Nanobody variants against a primase-like DNA-binding domain

The surface covered by this nanobody was largely helical, with a short strand and loops alongside, and it mixed hydrophobic side chains with charged ones, many of them basic. It belonged to a primase-like DNA-binding domain-containing protein from Bacillales, of which the sequence below may be a single domain. All structures and binding changes described here were computed predictions, not observations.

Target sequence: MVGDFIKDNIVRDQGHKTSHKDLYEKYVEYCKGENEEPCSKNKFGRVMKAFDCGANTNCRGVRMHKGIRLKNEQKG

Starting nanobody: EVQLLESGGGEVQPGGSLRLSCAASGFTFSSYSMSWYRQAPGKQREWVSHINTGGLTVYAESVKGRFTISRDNAKNTLYLQMSSLRAEDTAVYYCARYEIGERGFDVVWGQGTLVTVKP

Predicted complex (target, then binder):
């Protein structure tokens, strides 16, 4: 399910940062829409890293994924 | 031209094992992350496993502990070792090359190989 979420919802956007929290929350919503149980936040992070979309910076204690954006998010 | 050709599918009894191969050509195989997907009859294609260029592997929960993804960059080949097969593993299995772009993932699909686990 995580791999399907990533493929369907994530895009490269080099000027953007997306918090790990926001990504996981959207993943959980995606799973509920598919009537599936989400995996743990840690497992989610490992799969994101394997897809080259992992958290790579920290902004004031908030883990951030630099260079990616959720598809439905407007470019800022 | 980018081509992905899966092989190794067939019929197997529950609890059995199969090894799938995906021969890649037309691109620098070692520079791309690769996945396996599967599509059961009447269902959407679903992600099974992924391996990145550094060899980091991840699995869907439904196959973790039973399937092993690997790659041989010298042979331009991706593998999926499947064991403890179940009826619900019956599907066409697809090899996929990934590249993430500004419009989403660019995915190149193979033609698929059928795995049938007899009830």

Numbering runs sequentially along each chain and follows no antibody scheme. In the starting model, the binder's CDR2 and framework Trp47 covered the target helix bearing Val47, Ala50 and Phe51. CDR3 lay over target Ile6, Lys7 and Phe51 and reached the strand at Val11 and Arg12. Each round edited the best design so far, called the incumbent, and was judged against it.

Round 1. For the V58W+G101E variant, we expected binding to be far weaker than the incumbent's. Binder Val58 had rested against target Val47 and Ala50, while Gly101 in CDR3 had shared a backbone hydrogen bond with target Arg12. The variant could not be placed reliably on the target. Tryptophan may have crowded the helix, or the loop may have needed glycine's flexibility.

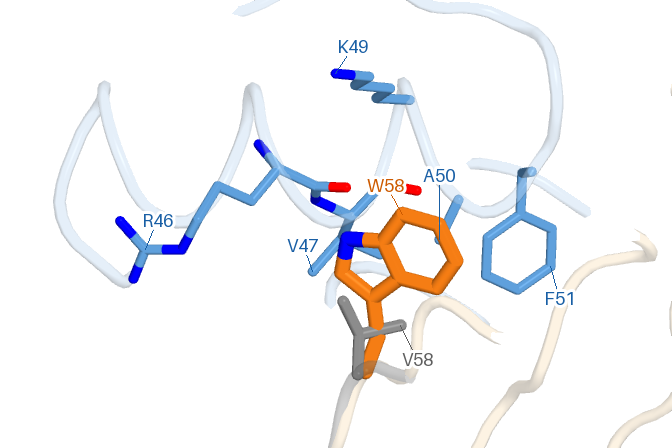
V58W is laid onto the earlier design's pose, with the old side chain gray, the new one orange and target residues, including Val47 and Ala50, blue. Throughout, dashed lines are the polar contacts of just the one model drawn; the text counts only contacts that most of the models share.

Round 2. The short version for H50F+F105L: likely much worse binding. Binder His50, in CDR2, had touched target Ala50 and Phe51 and hydrogen-bonded to the Ala50 backbone. Binder Phe105, in CDR3, had covered target Ile6, Lys7 and Phe51. No dependable pose emerged. A phenylalanine side chain cannot make histidine's hydrogen bond, which offered one plausible cause.

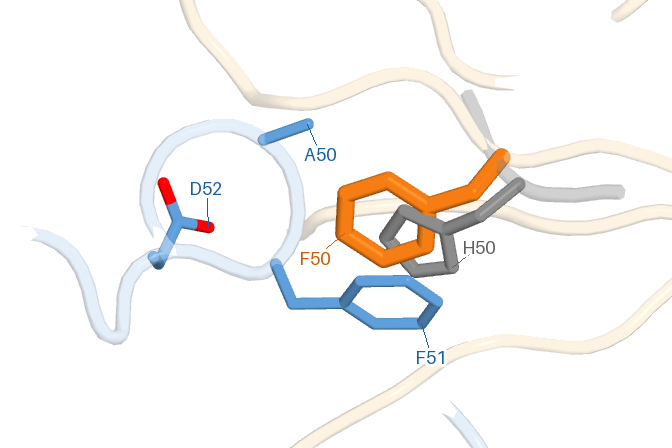
H50F is shown beside target Ala50, Phe51 and Asp52.

Round 3. As modelled, H50Y+F105M may well have bound the target far less tightly than the incumbent. The same binder contacts were at stake, and again the pose was uncertain. Tyrosine can donate a hydrogen bond, but its hydroxyl lies farther out than histidine's nitrogens and may not have suited the backbone of target Ala50. Methionine's share could not be separated.

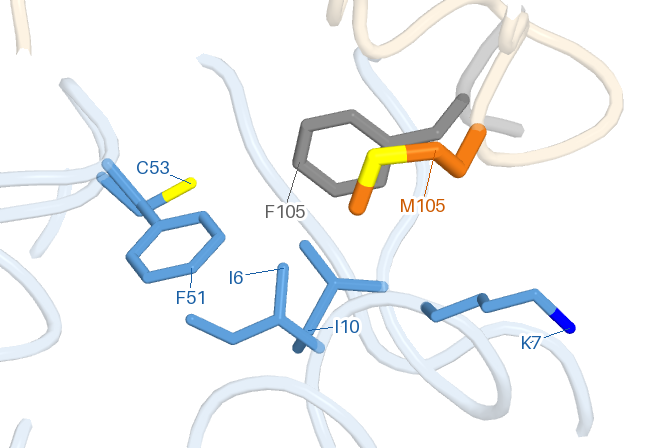
F105M is shown with target Ile6, Lys7 and Phe51.

Round 4. When H50M+Y98D was assessed, the binder was predicted to underperform the incumbent. Besides removing His50, this pair replaced a CDR3 ring that had lain against target Lys7 and Phe51. Aspartate might have been poorly accommodated beside that hydrophobic phenylalanine, but there was no trustworthy structure in which to check. The starting design remained the incumbent.

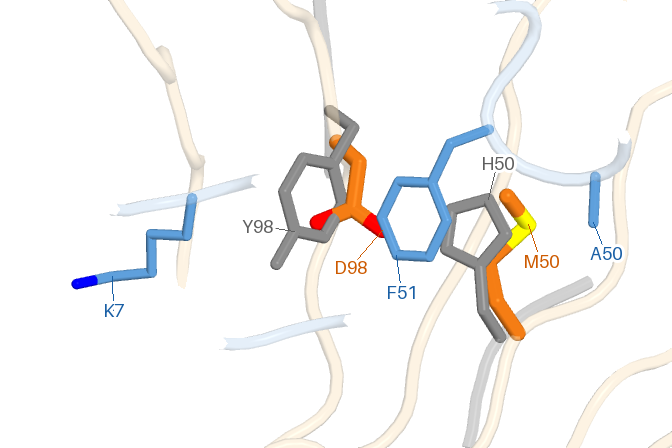
H50M+Y98D is shown with target Lys7, Ala50 and Phe51.

Round 5. The F105A edit boosted predicted affinity for the target. Where binder Phe105 had contacted target Ile6, Lys7 and Phe51, alanine reached only Lys7, and binder Glu102 gained a contact with target Arg12. This single edit showed that touching more of the target need not help. Perhaps the ring had been too bulky for CDR3 to settle comfortably. F105A was carried forward.

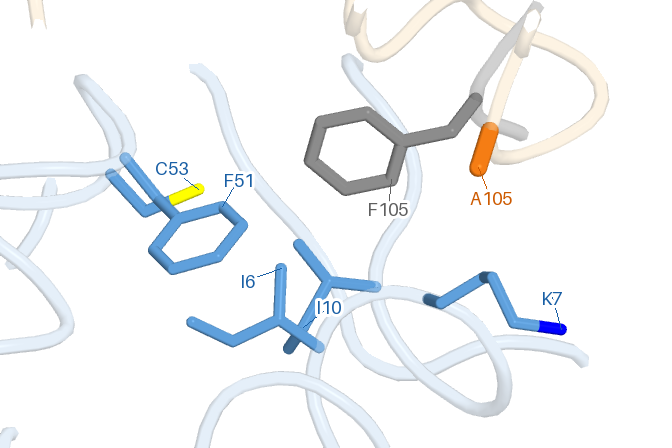
F105A is shown with target Ile6, Lys7 and Phe51.

Round 6. For S33I+A105W, we expected much weaker binding than the incumbent's. In CDR1, Ser33 had hydrogen-bonded to target Asp52, whereas isoleucine merely pressed against Asp52 and Phe51. Binder Trp105 extended beyond target Lys7 to Ile6, Phe51 and Cys53. Although binder Asn52 gained hydrogen bonds, framework Tyr37 lost target Lys7, and framework Trp47 lost target Gly3 and Asp4. The added bulk may have tilted the framework away.

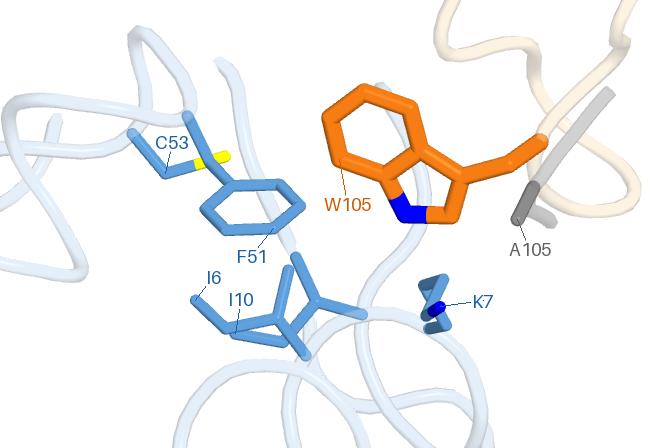
A105W is shown with target Ile6, Lys7, Phe51 and Cys53.

Round 7. The short version for Y98F+E102Y: likely better binding. Binder residue 98 gave up a hydrogen bond to the backbone of target Lys7, but its ring stayed against Lys7 and Phe51 and now met Ile6. Binder Tyr102 touched target Asp13 as well as Arg12. A less polar ring at 98 plausibly suited its hydrophobic neighbours, though either edit could have supplied the gain. Both entered the incumbent.

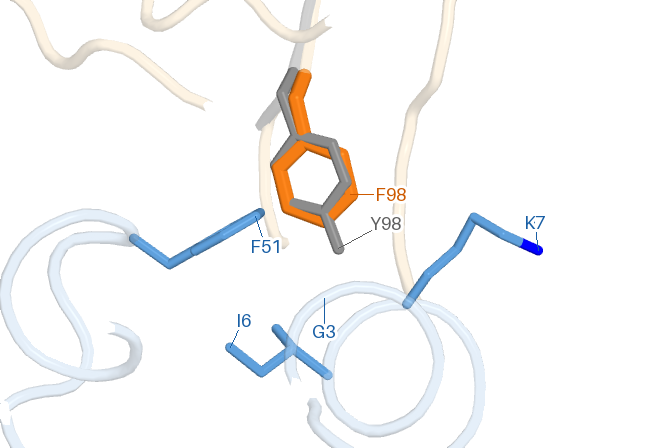
Y98F is shown with target Gly3, Ile6, Lys7 and Phe51.

Round 8. By the prediction, H50W+F98N may well have bound far less tightly than the incumbent. Binder His50 and Phe98 had both leaned on target Phe51, and without them no convincing pose was found. Tryptophan may have been too large for the histidine's place, and asparagine too polar for the phenylalanine's.

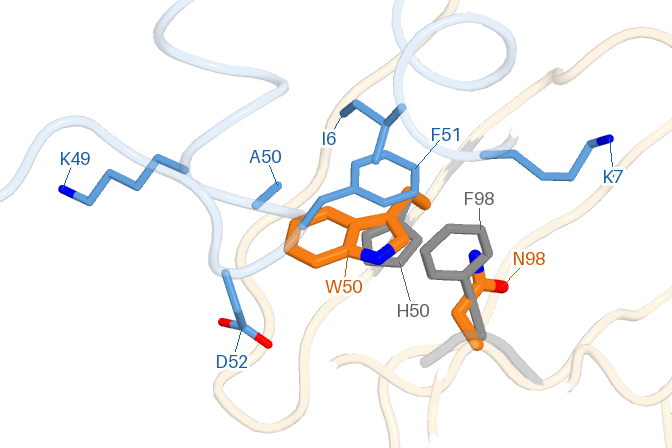
H50W+F98N is laid onto the earlier design's pose, near target Ile6, Lys7, Ala50 and Phe51.

Round 9. On assessment, L56E+E99D was predicted to perform like the incumbent. Leu56 in CDR2 had lain against target Lys49 and Ala50. Glutamate formed a salt bridge with that lysine instead, and binder Asn52 gained a hydrogen bond to the backbone of target Ala50. Binder residue 99 had no consistent contact before or after. Surface salt bridges often barely repay the cost of displacing water, which might explain the tie. Neither edit was kept.

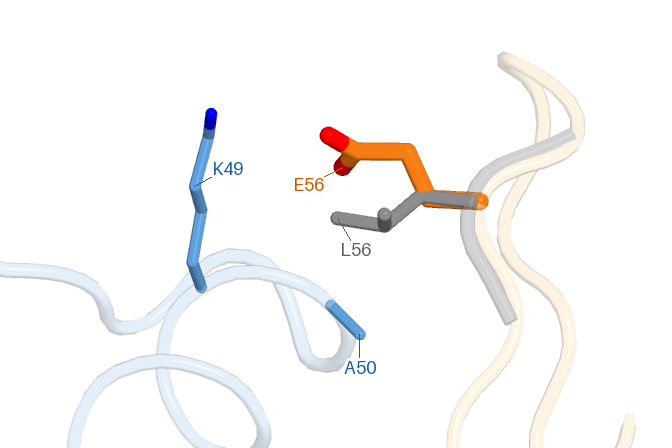
L56E is shown with target Lys49 and Ala50.

Round 10. The N52L+A105Q edits severely compromised predicted affinity. Binder Asn52 had only grazed target Lys49, Ala50 and Asp52, and binder Ala105 had touched target Lys7. The variant's placement was unreliable, so any cause was conjecture: leucine removed a polar group near an acid, and glutamine restored bulk where trimming had helped.

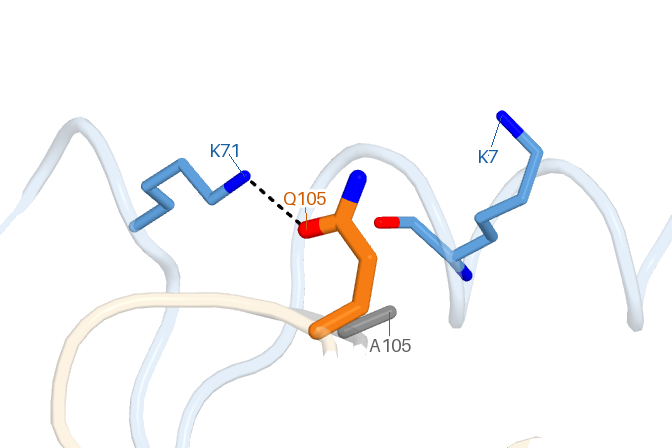
A105Q is shown with target Lys7 and Lys71.

Round 11. For N52Y, we expected binding to be far weaker than the incumbent's. In place of asparagine's glancing contacts, binder Tyr52 sat against target Ala50 and Asp52 and hydrogen-bonded to the latter. These apparent gains did not explain the result. The single edit did show that a lightly engaged position could still be sensitive to replacement.

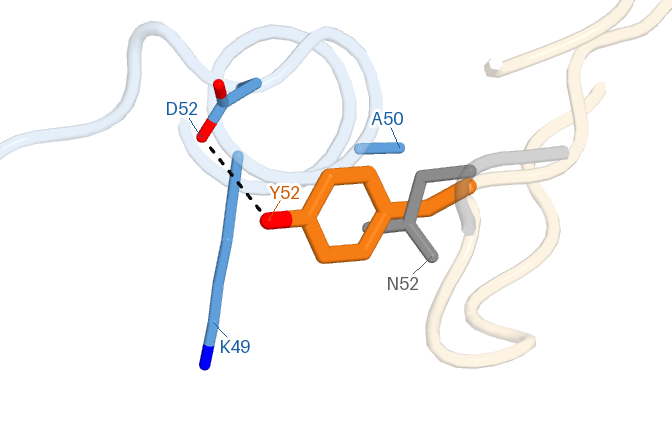
N52Y is shown with target Lys49, Ala50 and Asp52.

Round 12. The short version for Y102F: likely no change in binding. Binder Phe102 met target Arg12 and Asp13 just as tyrosine had, suggesting that the hydroxyl contributed little at this part of CDR3. The incumbent kept Tyr102.

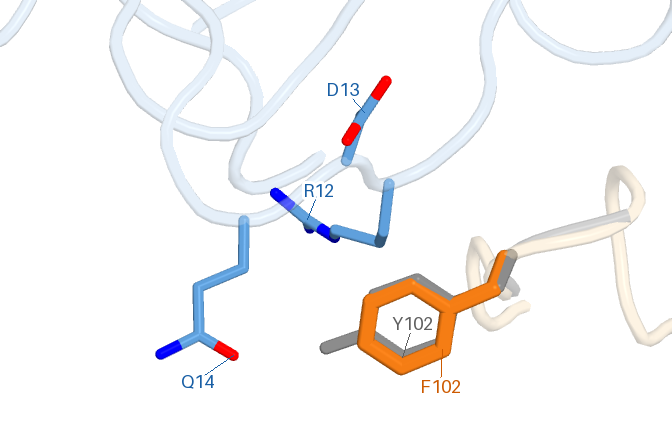
Y102F is shown with target Arg12, Asp13 and Gln14.

Round 13. As modelled, G101P+V107L may well have bound less tightly than the incumbent. Binder Pro101 preserved the backbone hydrogen bond with target Arg12, and binder Leu107 still touched target Lys7. The losses lay elsewhere in CDR3: Phe98 parted from target Ile6 and Lys7, and binder Ile100 from target Ile6. A stiffer backbone or the longer leucine may have shifted the loop.

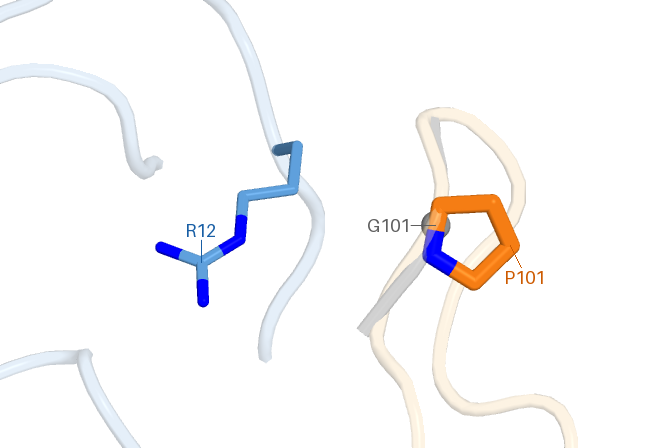
G101P is shown with target Arg12.

Round 14. When G101P+G104S was assessed, the binder was predicted to underperform the incumbent by a wide margin. The hydrogen bond to target Arg12 again survived. Binder Gly104 had brushed target Ile10, Val11 and Lys71, and serine still brushed the last two, so contacts explained little. Glycine permits backbone angles that other residues resist, and CDR3 may have depended on that freedom.

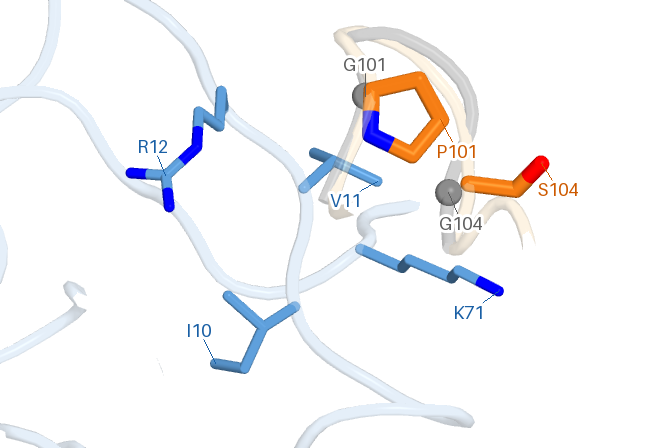
G101P+G104S is shown with target Ile10, Val11, Arg12 and Lys71.

Round 15. The L56D+F98V edits left predicted affinity about the same. Binder Asp56 lost leucine's hold on target Lys49 and Ala50, while binder Val98 lost target Ile6 and Lys7 and only skimmed Phe51. A new backbone hydrogen bond between binder Ile100 and target Arg12 may have compensated. A ring at 98 thus appeared dispensable in this setting, although the incumbent stood.

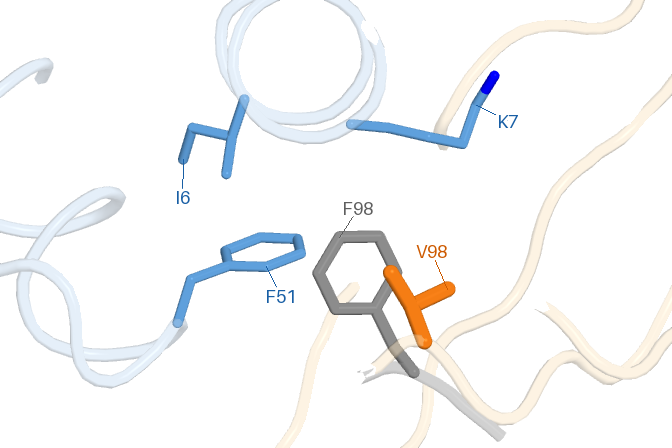
F98V is shown with target Ile6, Lys7 and Phe51.

Round 16. For L56K, we expected binding on par with the incumbent's. Binder Lys56 kept the contact with target Ala50 but not with Lys49. Acidic and basic replacements had now fared alike, suggesting that charge mattered little at this position. Leu56 stayed.

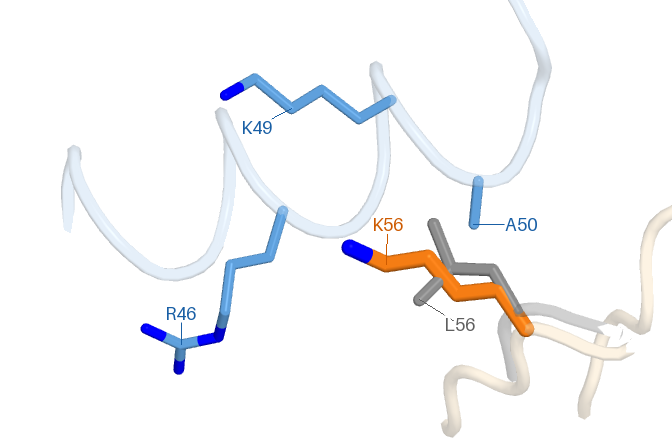
L56K is shown with target Arg46, Lys49 and Ala50.

Round 17. The short version for H50D+G104Y: likely far worse binding. No credible pose was obtained. Aspartate probably could not reproduce binder His50's hydrogen bond or its fit against target Ala50 and Phe51. Tyrosine, meanwhile, put a large ring where glycine had passed close to the target's strand. Either change could have been responsible.

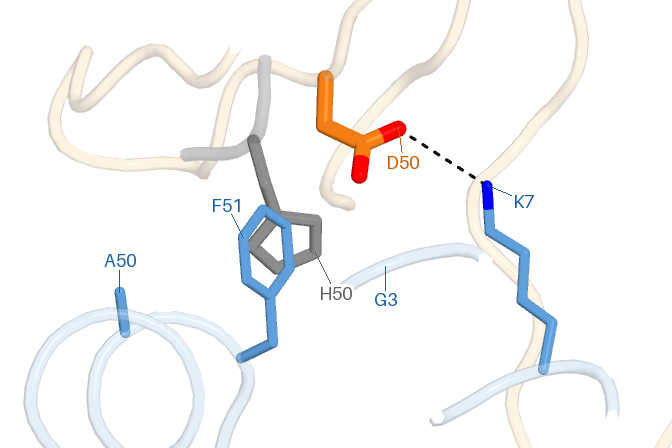
H50D is shown with target Gly3, Lys7, Ala50 and Phe51.

Round 18. By the prediction, V58A+Y102S may well have bound more tightly than the incumbent. Binder Ala58 kept target Val47 but released Ala50, and binder Ser102 traded tyrosine's contacts with target Arg12 and Asp13 for faint ones with Val11 and Arg12. Binder Ile100 lost target Cys53. However, binder Asn52 now lay against target Asp52 and hydrogen-bonded both to it and to the Ala50 backbone. The smaller side chains may have let CDR2 seat more closely. Both edits were kept.

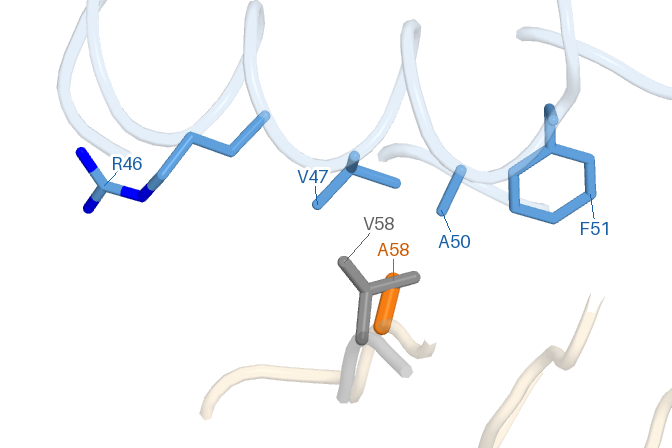
V58A is shown with target Arg46, Val47, Ala50 and Phe51.

The best design overall carried V58A+Y98F+E102S+F105A relative to the start. It was predicted to bind far better than the starting nanobody, and its interface was modelled with confidence.

Final nanobody: EVQLLESGGGEVQPGGSLRLSCAASGFTFSSYSMSWYRQAPGKQREWVSHINTGGLTAYAESVKGRFTISRDNAKNTLYLQMSSLRAEDTAVYYCARFEIGSRGADVVWGQGTLVTVKP

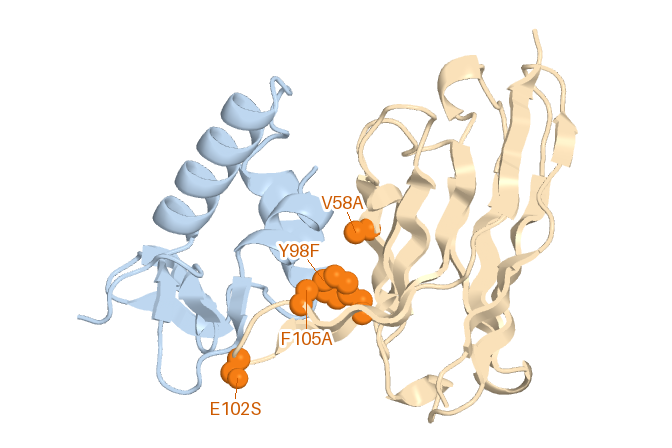
The whole final complex is shown with the target pale blue, the binder pale orange and the side chains that differ from the start as orange spheres.

The predictions favored a binder that covered the target's hydrophobic patch without crowding it. Binder Trp47, His50 and Phe98 gathered around target Phe51, with His50 also hydrogen-bonding to the backbone of target Ala50. Binder Tyr37, Phe98, Ala105, Val107 and Trp109 surrounded target Lys7. In CDR3, hydrophobic Ile100 and the backbone of Gly101 held the target's strand, while framework Glu61 formed a salt bridge with target Lys43. The framework positions and Ile100 were never varied, so their importance was inferred from contacts alone.

Among the edited binder positions, the predictions favored histidine at 50, the small polar asparagine at 52 and alanine at 105. On the evidence of paired edits, they also favored a small side chain at 58 and a nonpolar one at 98. Position 56 accepted either charge, and 102 accepted an aromatic ring or serine. They disfavored bulk at 105 and tyrosine at 52. They also disfavored every variant that replaced His50, Gly101 or Gly104, put tryptophan at 58, or put aspartate or asparagine at 98, although none of those edits was tested alone.